# Side-chain choices in a nanobody against a Streptomyces anti-sigma factor

A surface that mixes hydrophobic side chains, acidic groups and exposed backbone poses a chemical problem: a binder must cover the nonpolar parts without leaving polar groups buried and unpaired. The target here, an anti-sigma regulatory factor (Ser/Thr protein kinase) from Streptomyces, presents such a surface across its helices, strands and loops. All structures and effects on binding described here come from computation, not from experiment.

Target sequence: MLGCDITEPRLRCVLPFKAVPEQMALLRRTTAKQLRQWGTPDVIEDAELLVTELASNVVKHVGEGEPATLILEWNKGRLRLEVHDTSPVSPSLDEADGDQECGRGLHLIAFVATDWGTAHTAVGKAVWCEVVPAAEGAL

Starting nanobody (VHH): QLQLVESGGGLVQAGGSMRLSCAASRNIIDLTLGWHRQAPGKQRELVAKIGTTTALYADSVKGRFTISRDNTKNTVYLQMNSLKVEDTAVYYCAALDRSIGIAYWGQGTQVTVSS

Residues are numbered sequentially along each chain, not by an antibody scheme. Every mutation is in the binder, and each variant is made from, and compared with, the best design so far.

## 1. Leu33, Leu56 and Ala103

Tyrosine in place of both Leu33 (CDR1) and Leu56 (CDR2), with asparagine in place of Ala103 (CDR3), is predicted to impair binding severely. Originally the leucines only graze target Phe111 and Thr114, respectively, while Ala103 rests on target Leu108 and Phe111 and shares a backbone hydrogen bond with target Gly103. The variant cannot be placed reliably on the target, and no single mutation can be blamed.

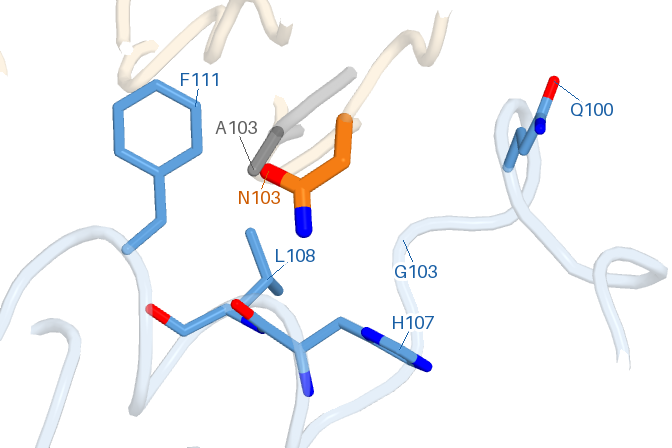
Asparagine (orange) in place of Ala103 (gray), with target residues including Gly103, Leu108 and Phe111 in blue. Each close-up shows one of several predicted models, with close polar atoms joined by dashes; the description keeps to bonds found in a majority of the models.

## 2. Lys49, Thr54 and Ala103

With phenylalanine in place of Lys49, aspartate in place of Thr54 and tyrosine in place of Ala103, computed binding goes down sharply. In the starting CDR2, Lys49 donates a hydrogen bond to the backbone of target Val112, and Thr54 brushes target Leu139. A phenylalanine side chain cannot supply that bond, and tyrosine may crowd the target helix, but the variant's position is too uncertain to confirm either idea.

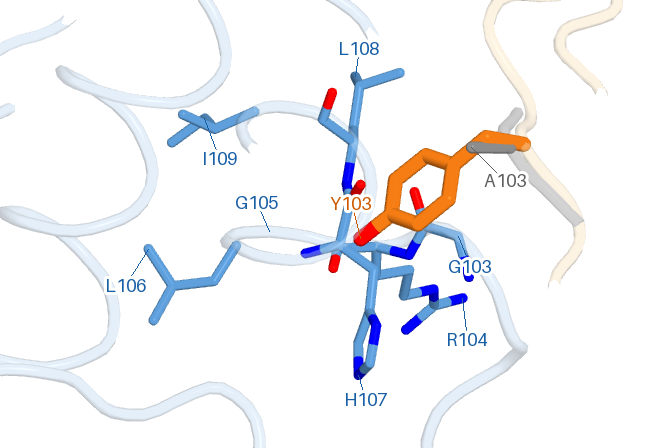
Tyrosine in place of Ala103, laid onto the earlier design's pose, beside target residues Gly103 to Ile109.

## 3. Ala94

Methionine in place of Ala94, in CDR3, is predicted to destabilize the complex greatly. The alanine methyl group lies against target Phe111, whereas the variant has no dependable bound arrangement. The space beside the ring probably suits only a short side chain.

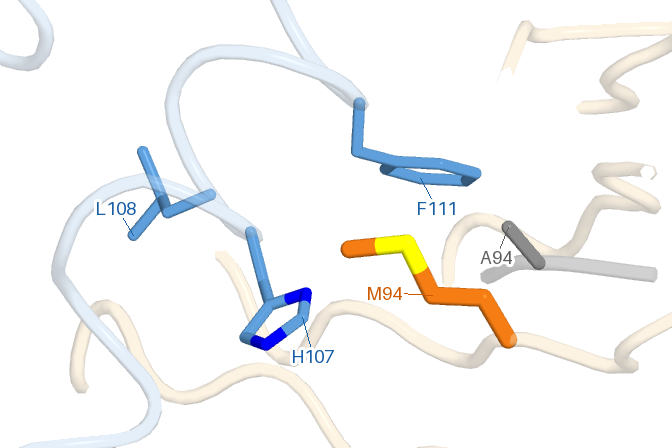
Methionine in place of Ala94, with target His107, Leu108 and Phe111.

## 4. Leu96

Tyrosine in place of Leu96, also in CDR3, is predicted to be highly deleterious. Leucine makes nonpolar contact with target Phe111 and Val112, and no trustworthy complex emerges with tyrosine. A longer, rigid ring with a polar tip may fit this hydrophobic patch poorly.

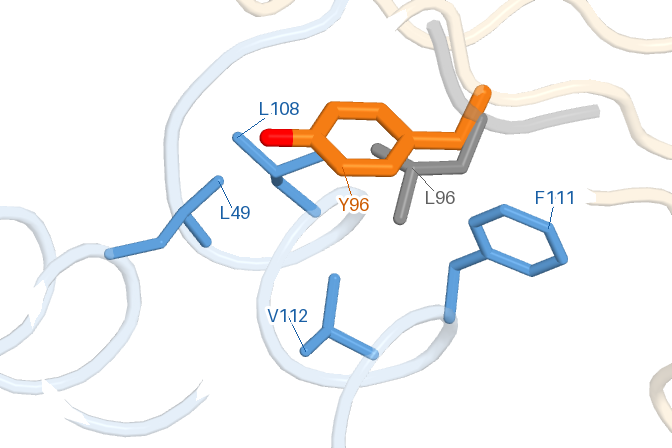
Tyrosine in place of Leu96, with target Leu49, Leu108, Phe111 and Val112.

## 5. Arg98

Alanine in place of Arg98 is predicted to be harmful. This CDR3 arginine forms a salt bridge with target Asp46, which a methyl group cannot replace. The variant's contacts are uncertain, but the missing charge pair is the likely cause. The starting design remains the best so far.

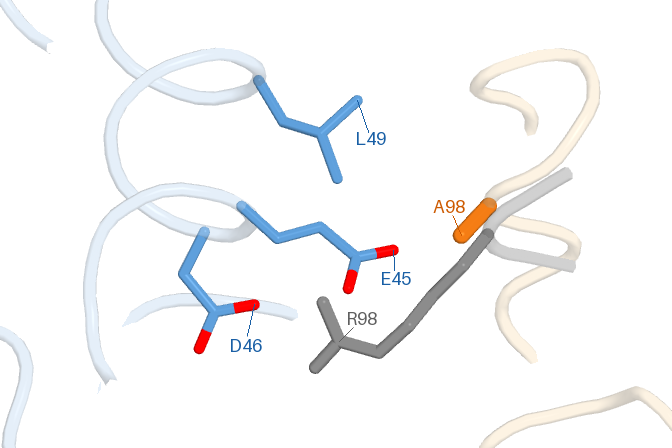
Alanine in place of Arg98, with target Glu45, Asp46 and Leu49.

## 6. Ala55

Valine in place of Ala55, in CDR2, is predicted to improve binding. Alanine has no consistent contact, whereas valine touches target Ala138 and makes a backbone hydrogen bond with target Ala135. Binder Thr53 also gains a backbone bond to target Gly137, and binder Ile50 and Lys49 settle against target Ala138 and Phe111, respectively. In the binder framework, Gln43 and Arg44 give up their packing against target Trp116 and Leu93.

Because β-branched residues favor an extended backbone, valine may help CDR2 lie alongside the target's C-terminal loop. The mutation is carried forward.

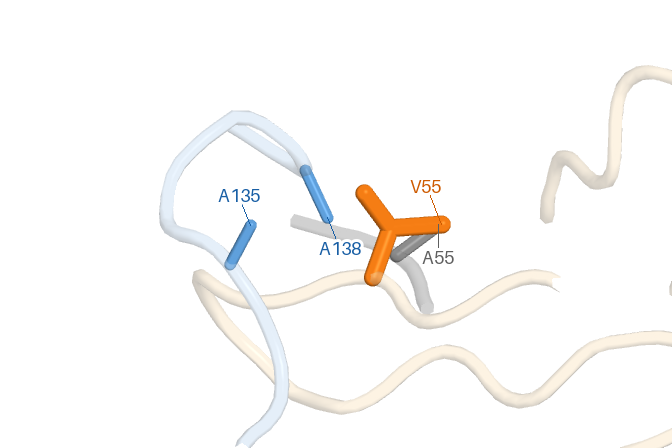
Valine in place of Ala55, with the old binder laid onto the new pose, near target Ala135 and Ala138.

## 7. Thr52, Thr54 and Ile102

The combination of tyrosine in place of Thr52, serine in place of Thr54 and glutamate in place of Ile102 is predicted to be very harmful. In CDR2, position 52 loses its faint contact with target Ala138, and serine only skims target Ala134 and Ala135, where threonine sits snugly. In CDR3, Glu102 turns packing against target Arg104 into a salt bridge, while Ala103 leaves target Phe111. A new salt bridge thus does not guarantee a predicted gain, although the separate effects are unresolved.

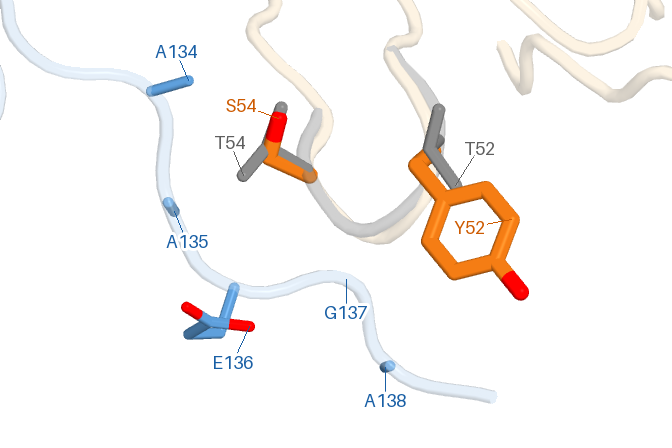
Serine in place of Thr54 and tyrosine in place of Thr52, along target residues Ala134 to Ala138.

## 8. Lys49, Ile50 and Leu56

With proline in place of Lys49, leucine in place of Ile50 and isoleucine in place of Leu56, computed binding falls steeply. Beforehand, Lys49 engages target Phe111 and Val112, Ile50 meets target Ala138, and Leu56 covers target Val132 and Ala134. The variant has no reliable placement. Proline removes the lysine's hydrogen bond donor and may distort the strand, though the other mutations could contribute.

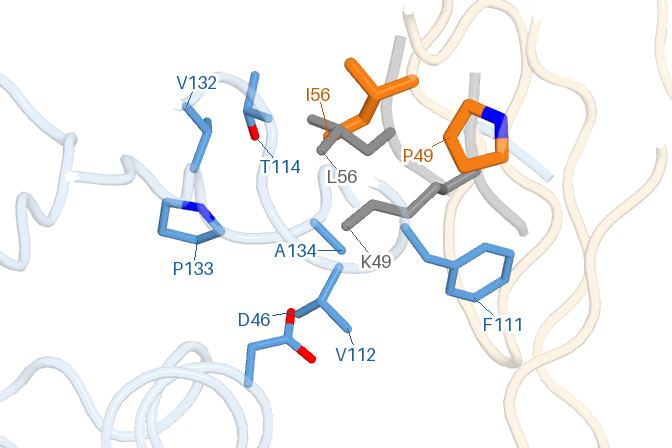
Isoleucine in place of Leu56 and proline in place of Lys49, with target residues including Phe111, Val112, Val132 and Ala134.

## 9. Thr32, Gly34 and Thr53

Methionine in place of both Thr32 and Gly34, with tryptophan in place of Thr53, is predicted to destabilize the complex strongly. In CDR1, Thr32 leans on target Phe111 and Gly34 just reaches it, while Thr53 in CDR2 pairs its backbone with target Gly137 and Ala138. Each mutation adds bulk, so crowding is plausible, but the modelled complex is too uncertain to locate it.

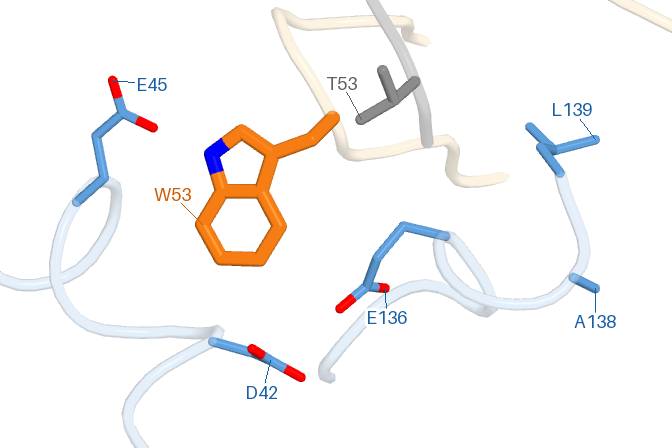
Tryptophan in place of Thr53, with target residues including Glu136, Ala138 and Leu139.

## 10. Thr32, Thr52 and Gly101

A variant with phenylalanine in place of Thr32, tyrosine in place of Thr52 and valine in place of Gly101 is predicted to impair binding. Positions 32 and 52 keep their respective contacts with target Phe111 and Ala138. In CDR3, Val101 presses against target Leu49 and Leu108, which glycine hardly reaches. Binder Thr53 gains a hydrogen bond to target Glu136, and binder Ala103 loses contact with target Phe111. These mostly favorable-looking changes do not explain the decline.

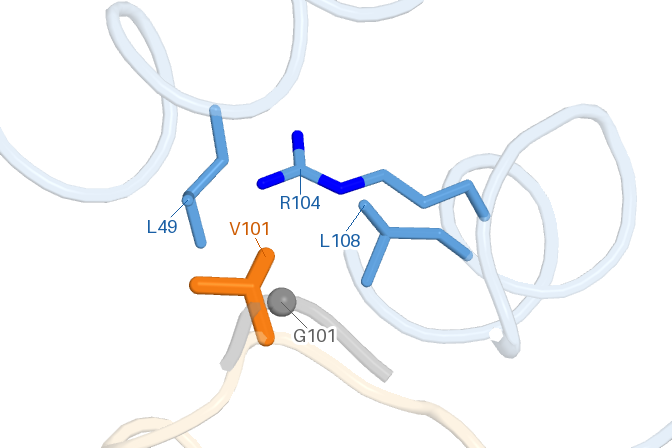
Valine in place of Gly101, with target Leu49, Arg104 and Leu108.

## 11. Thr32

With aspartate in place of Thr32, computed binding goes up. Both residues lie against target Phe111, so the contact changes are elsewhere. Binder Lys49 gains a hydrogen bond to the backbone of target Phe111, binder Gln43 regains its packing against target Trp116, and binder Ala103 parts from target Phe111. The carboxylate might help orient Lys49, but the contacts do not establish this. Asp32 joins Val55 in the best design so far.

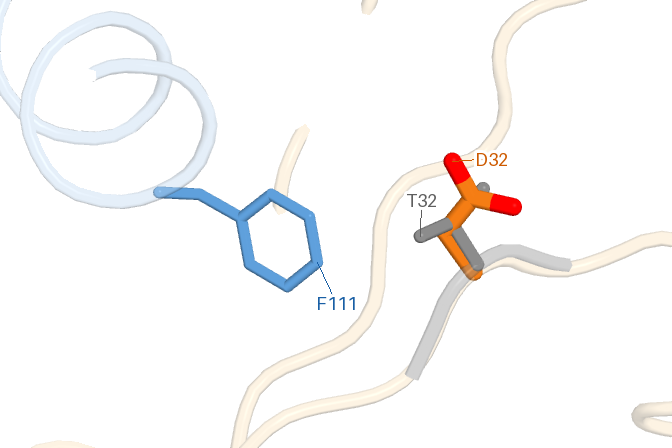
Aspartate in place of Thr32, beside target Phe111.

## 12. Thr52

Serine in place of Thr52 is predicted to be neutral. Either side chain makes only glancing contact with target Ala138, suggesting that the threonine methyl group contributes little. The best design so far is unchanged.

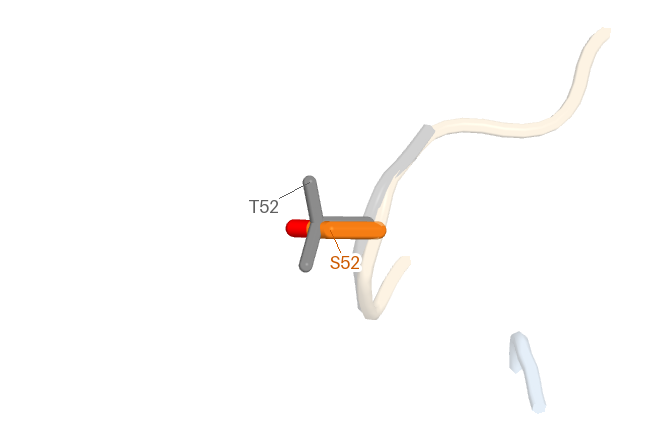
Serine in place of Thr52, with no target residue close enough to be drawn.

## 13. Lys49, Ile50 and Ala103

Together, methionine in place of Lys49, alanine in place of Ile50 and phenylalanine in place of Ala103 are predicted to be strongly deleterious. Methionine cannot reproduce the lysine's hydrogen bonds to target Phe111 and Val112, alanine shortens the side chain that meets target Ala138, and phenylalanine adds bulk beside target Leu108. Any of these could matter, and the variant yields no credible complex to distinguish them.

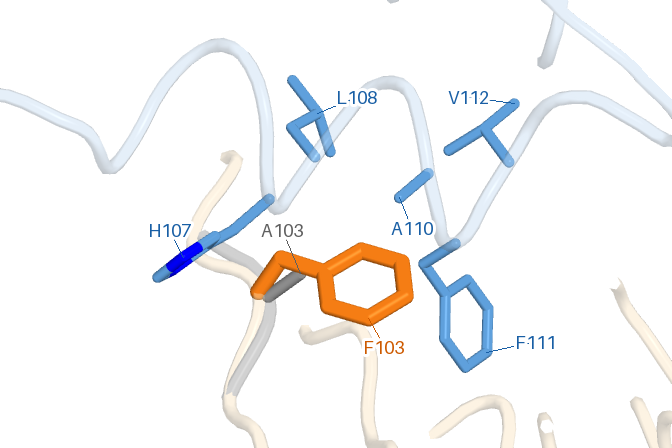
Phenylalanine in place of Ala103, laid onto the earlier design's pose, with target residues including His107, Leu108 and Phe111.

## 14. Thr52, Gly101 and Ile102

Serine in place of Thr52, alanine in place of Gly101 and threonine in place of Ile102 are jointly predicted to be beneficial. Position 52 shifts its light contact from target Ala138 to Leu139, and Ala101, like glycine, only grazes target Leu49 and Leu108. Position 102 loses its slight contact with target Arg104, and binder Gln43 its packing against target Trp116.

These contacts do not account for the gain. Since Ser52 alone is predicted to be neutral, the CDR3 pair is the likelier source, but neither member is isolated. All three mutations are carried forward.

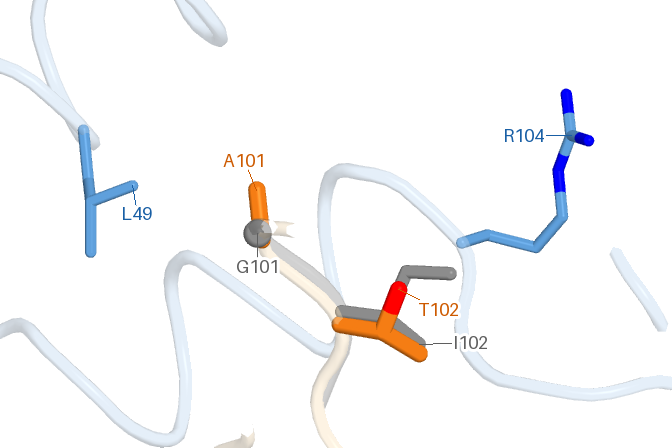
Alanine in place of Gly101 and threonine in place of Ile102, with target Leu49 and Arg104.

## 15. Ala94

Methionine in place of Ala94, now in the updated design, is predicted to impair binding severely. Methionine keeps the contact with target Phe111, but the binder's framework Trp105 loses both its contact with that residue and its hydrogen bond to the backbone of target His107. Binder Leu96 newly reaches target Leu108, and binder Ala103 forms a backbone bond with target Gly103, apparently without compensating. The longer side chain seems to displace Trp105, consistent with the limited space inferred in variant 3.

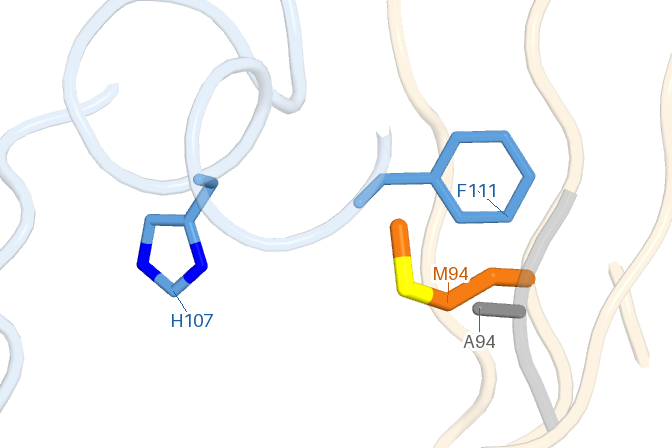
Methionine in place of Ala94, with target His107 and Phe111.

## 16. Val55

Methionine in place of Val55 is predicted to be harmless, with no clear benefit. The backbone hydrogen bond to target Ala135 persists, and methionine adds contact with target Leu139. β-Branching therefore appears unnecessary here, and a nonpolar side chain larger than alanine may suffice. Val55 is retained.

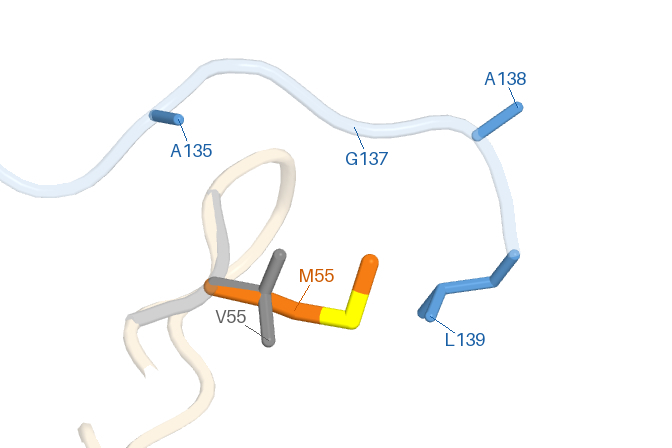
Methionine in place of Val55, with target Ala135, Gly137, Ala138 and Leu139.

## What this target asks of a binder

The best design overall is variant 14, which differs from the start by Asp32, Ser52, Val55, Ala101 and Thr102. It is predicted to bind far better than the starting nanobody, and its interface is modelled with confidence.

Final sequence: QLQLVESGGGLVQAGGSMRLSCAASRNIIDLDLGWHRQAPGKQRELVAKIGSTTVLYADSVKGRFTISRDNTKNTVYLQMNSLKVEDTAVYYCAALDRSIATAYWGQGTQVTVSS

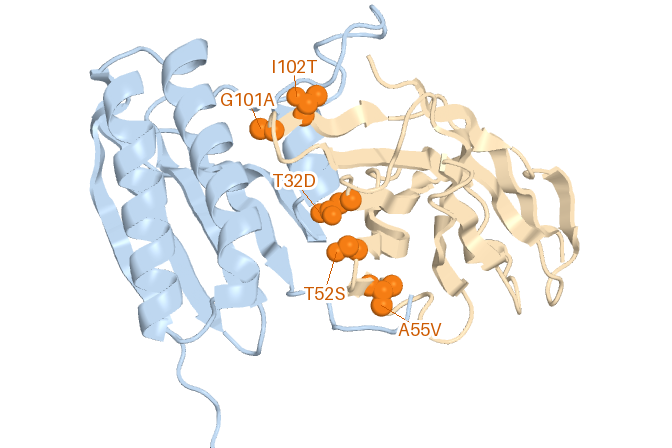
The final complex, with the target in pale blue, the binder in pale orange and side chains that differ from the start as orange spheres.

The predictions favor a close fit around target Phe111, provided by binder Asp32, His36, Lys49, Ala94, Leu96 and Trp105. Single mutations support a small residue at 94, leucine over tyrosine at 96, and aspartate over threonine at 32. Binder Trp105 also covers target His107 and Ala110, while the small Ala103 meets target Leu108.

Around this core, the predictions favor a positive charge at binder position 98, facing target Glu45 and Asp46. Binder Lys49 hydrogen-bonds to the target backbone at Phe111 and Val112, as binder Gln43 does at target Trp116. Along the target's C-terminal loop, the favored CDR2 pairs its backbone through positions 53 and 55, packs through Thr54 and Leu56, and carries valine or methionine at 55.

The clearest changes to avoid are methionine at 94, tyrosine at 96 and loss of the arginine at 98. Replacing Lys49 or enlarging Ala103 also accompanies large predicted losses, although only alongside other mutations. Added bulk or an extra contact is not enough in itself: the predictions favor side chains that preserve the fit around target Phe111 and let CDR2 pair with the target's loop.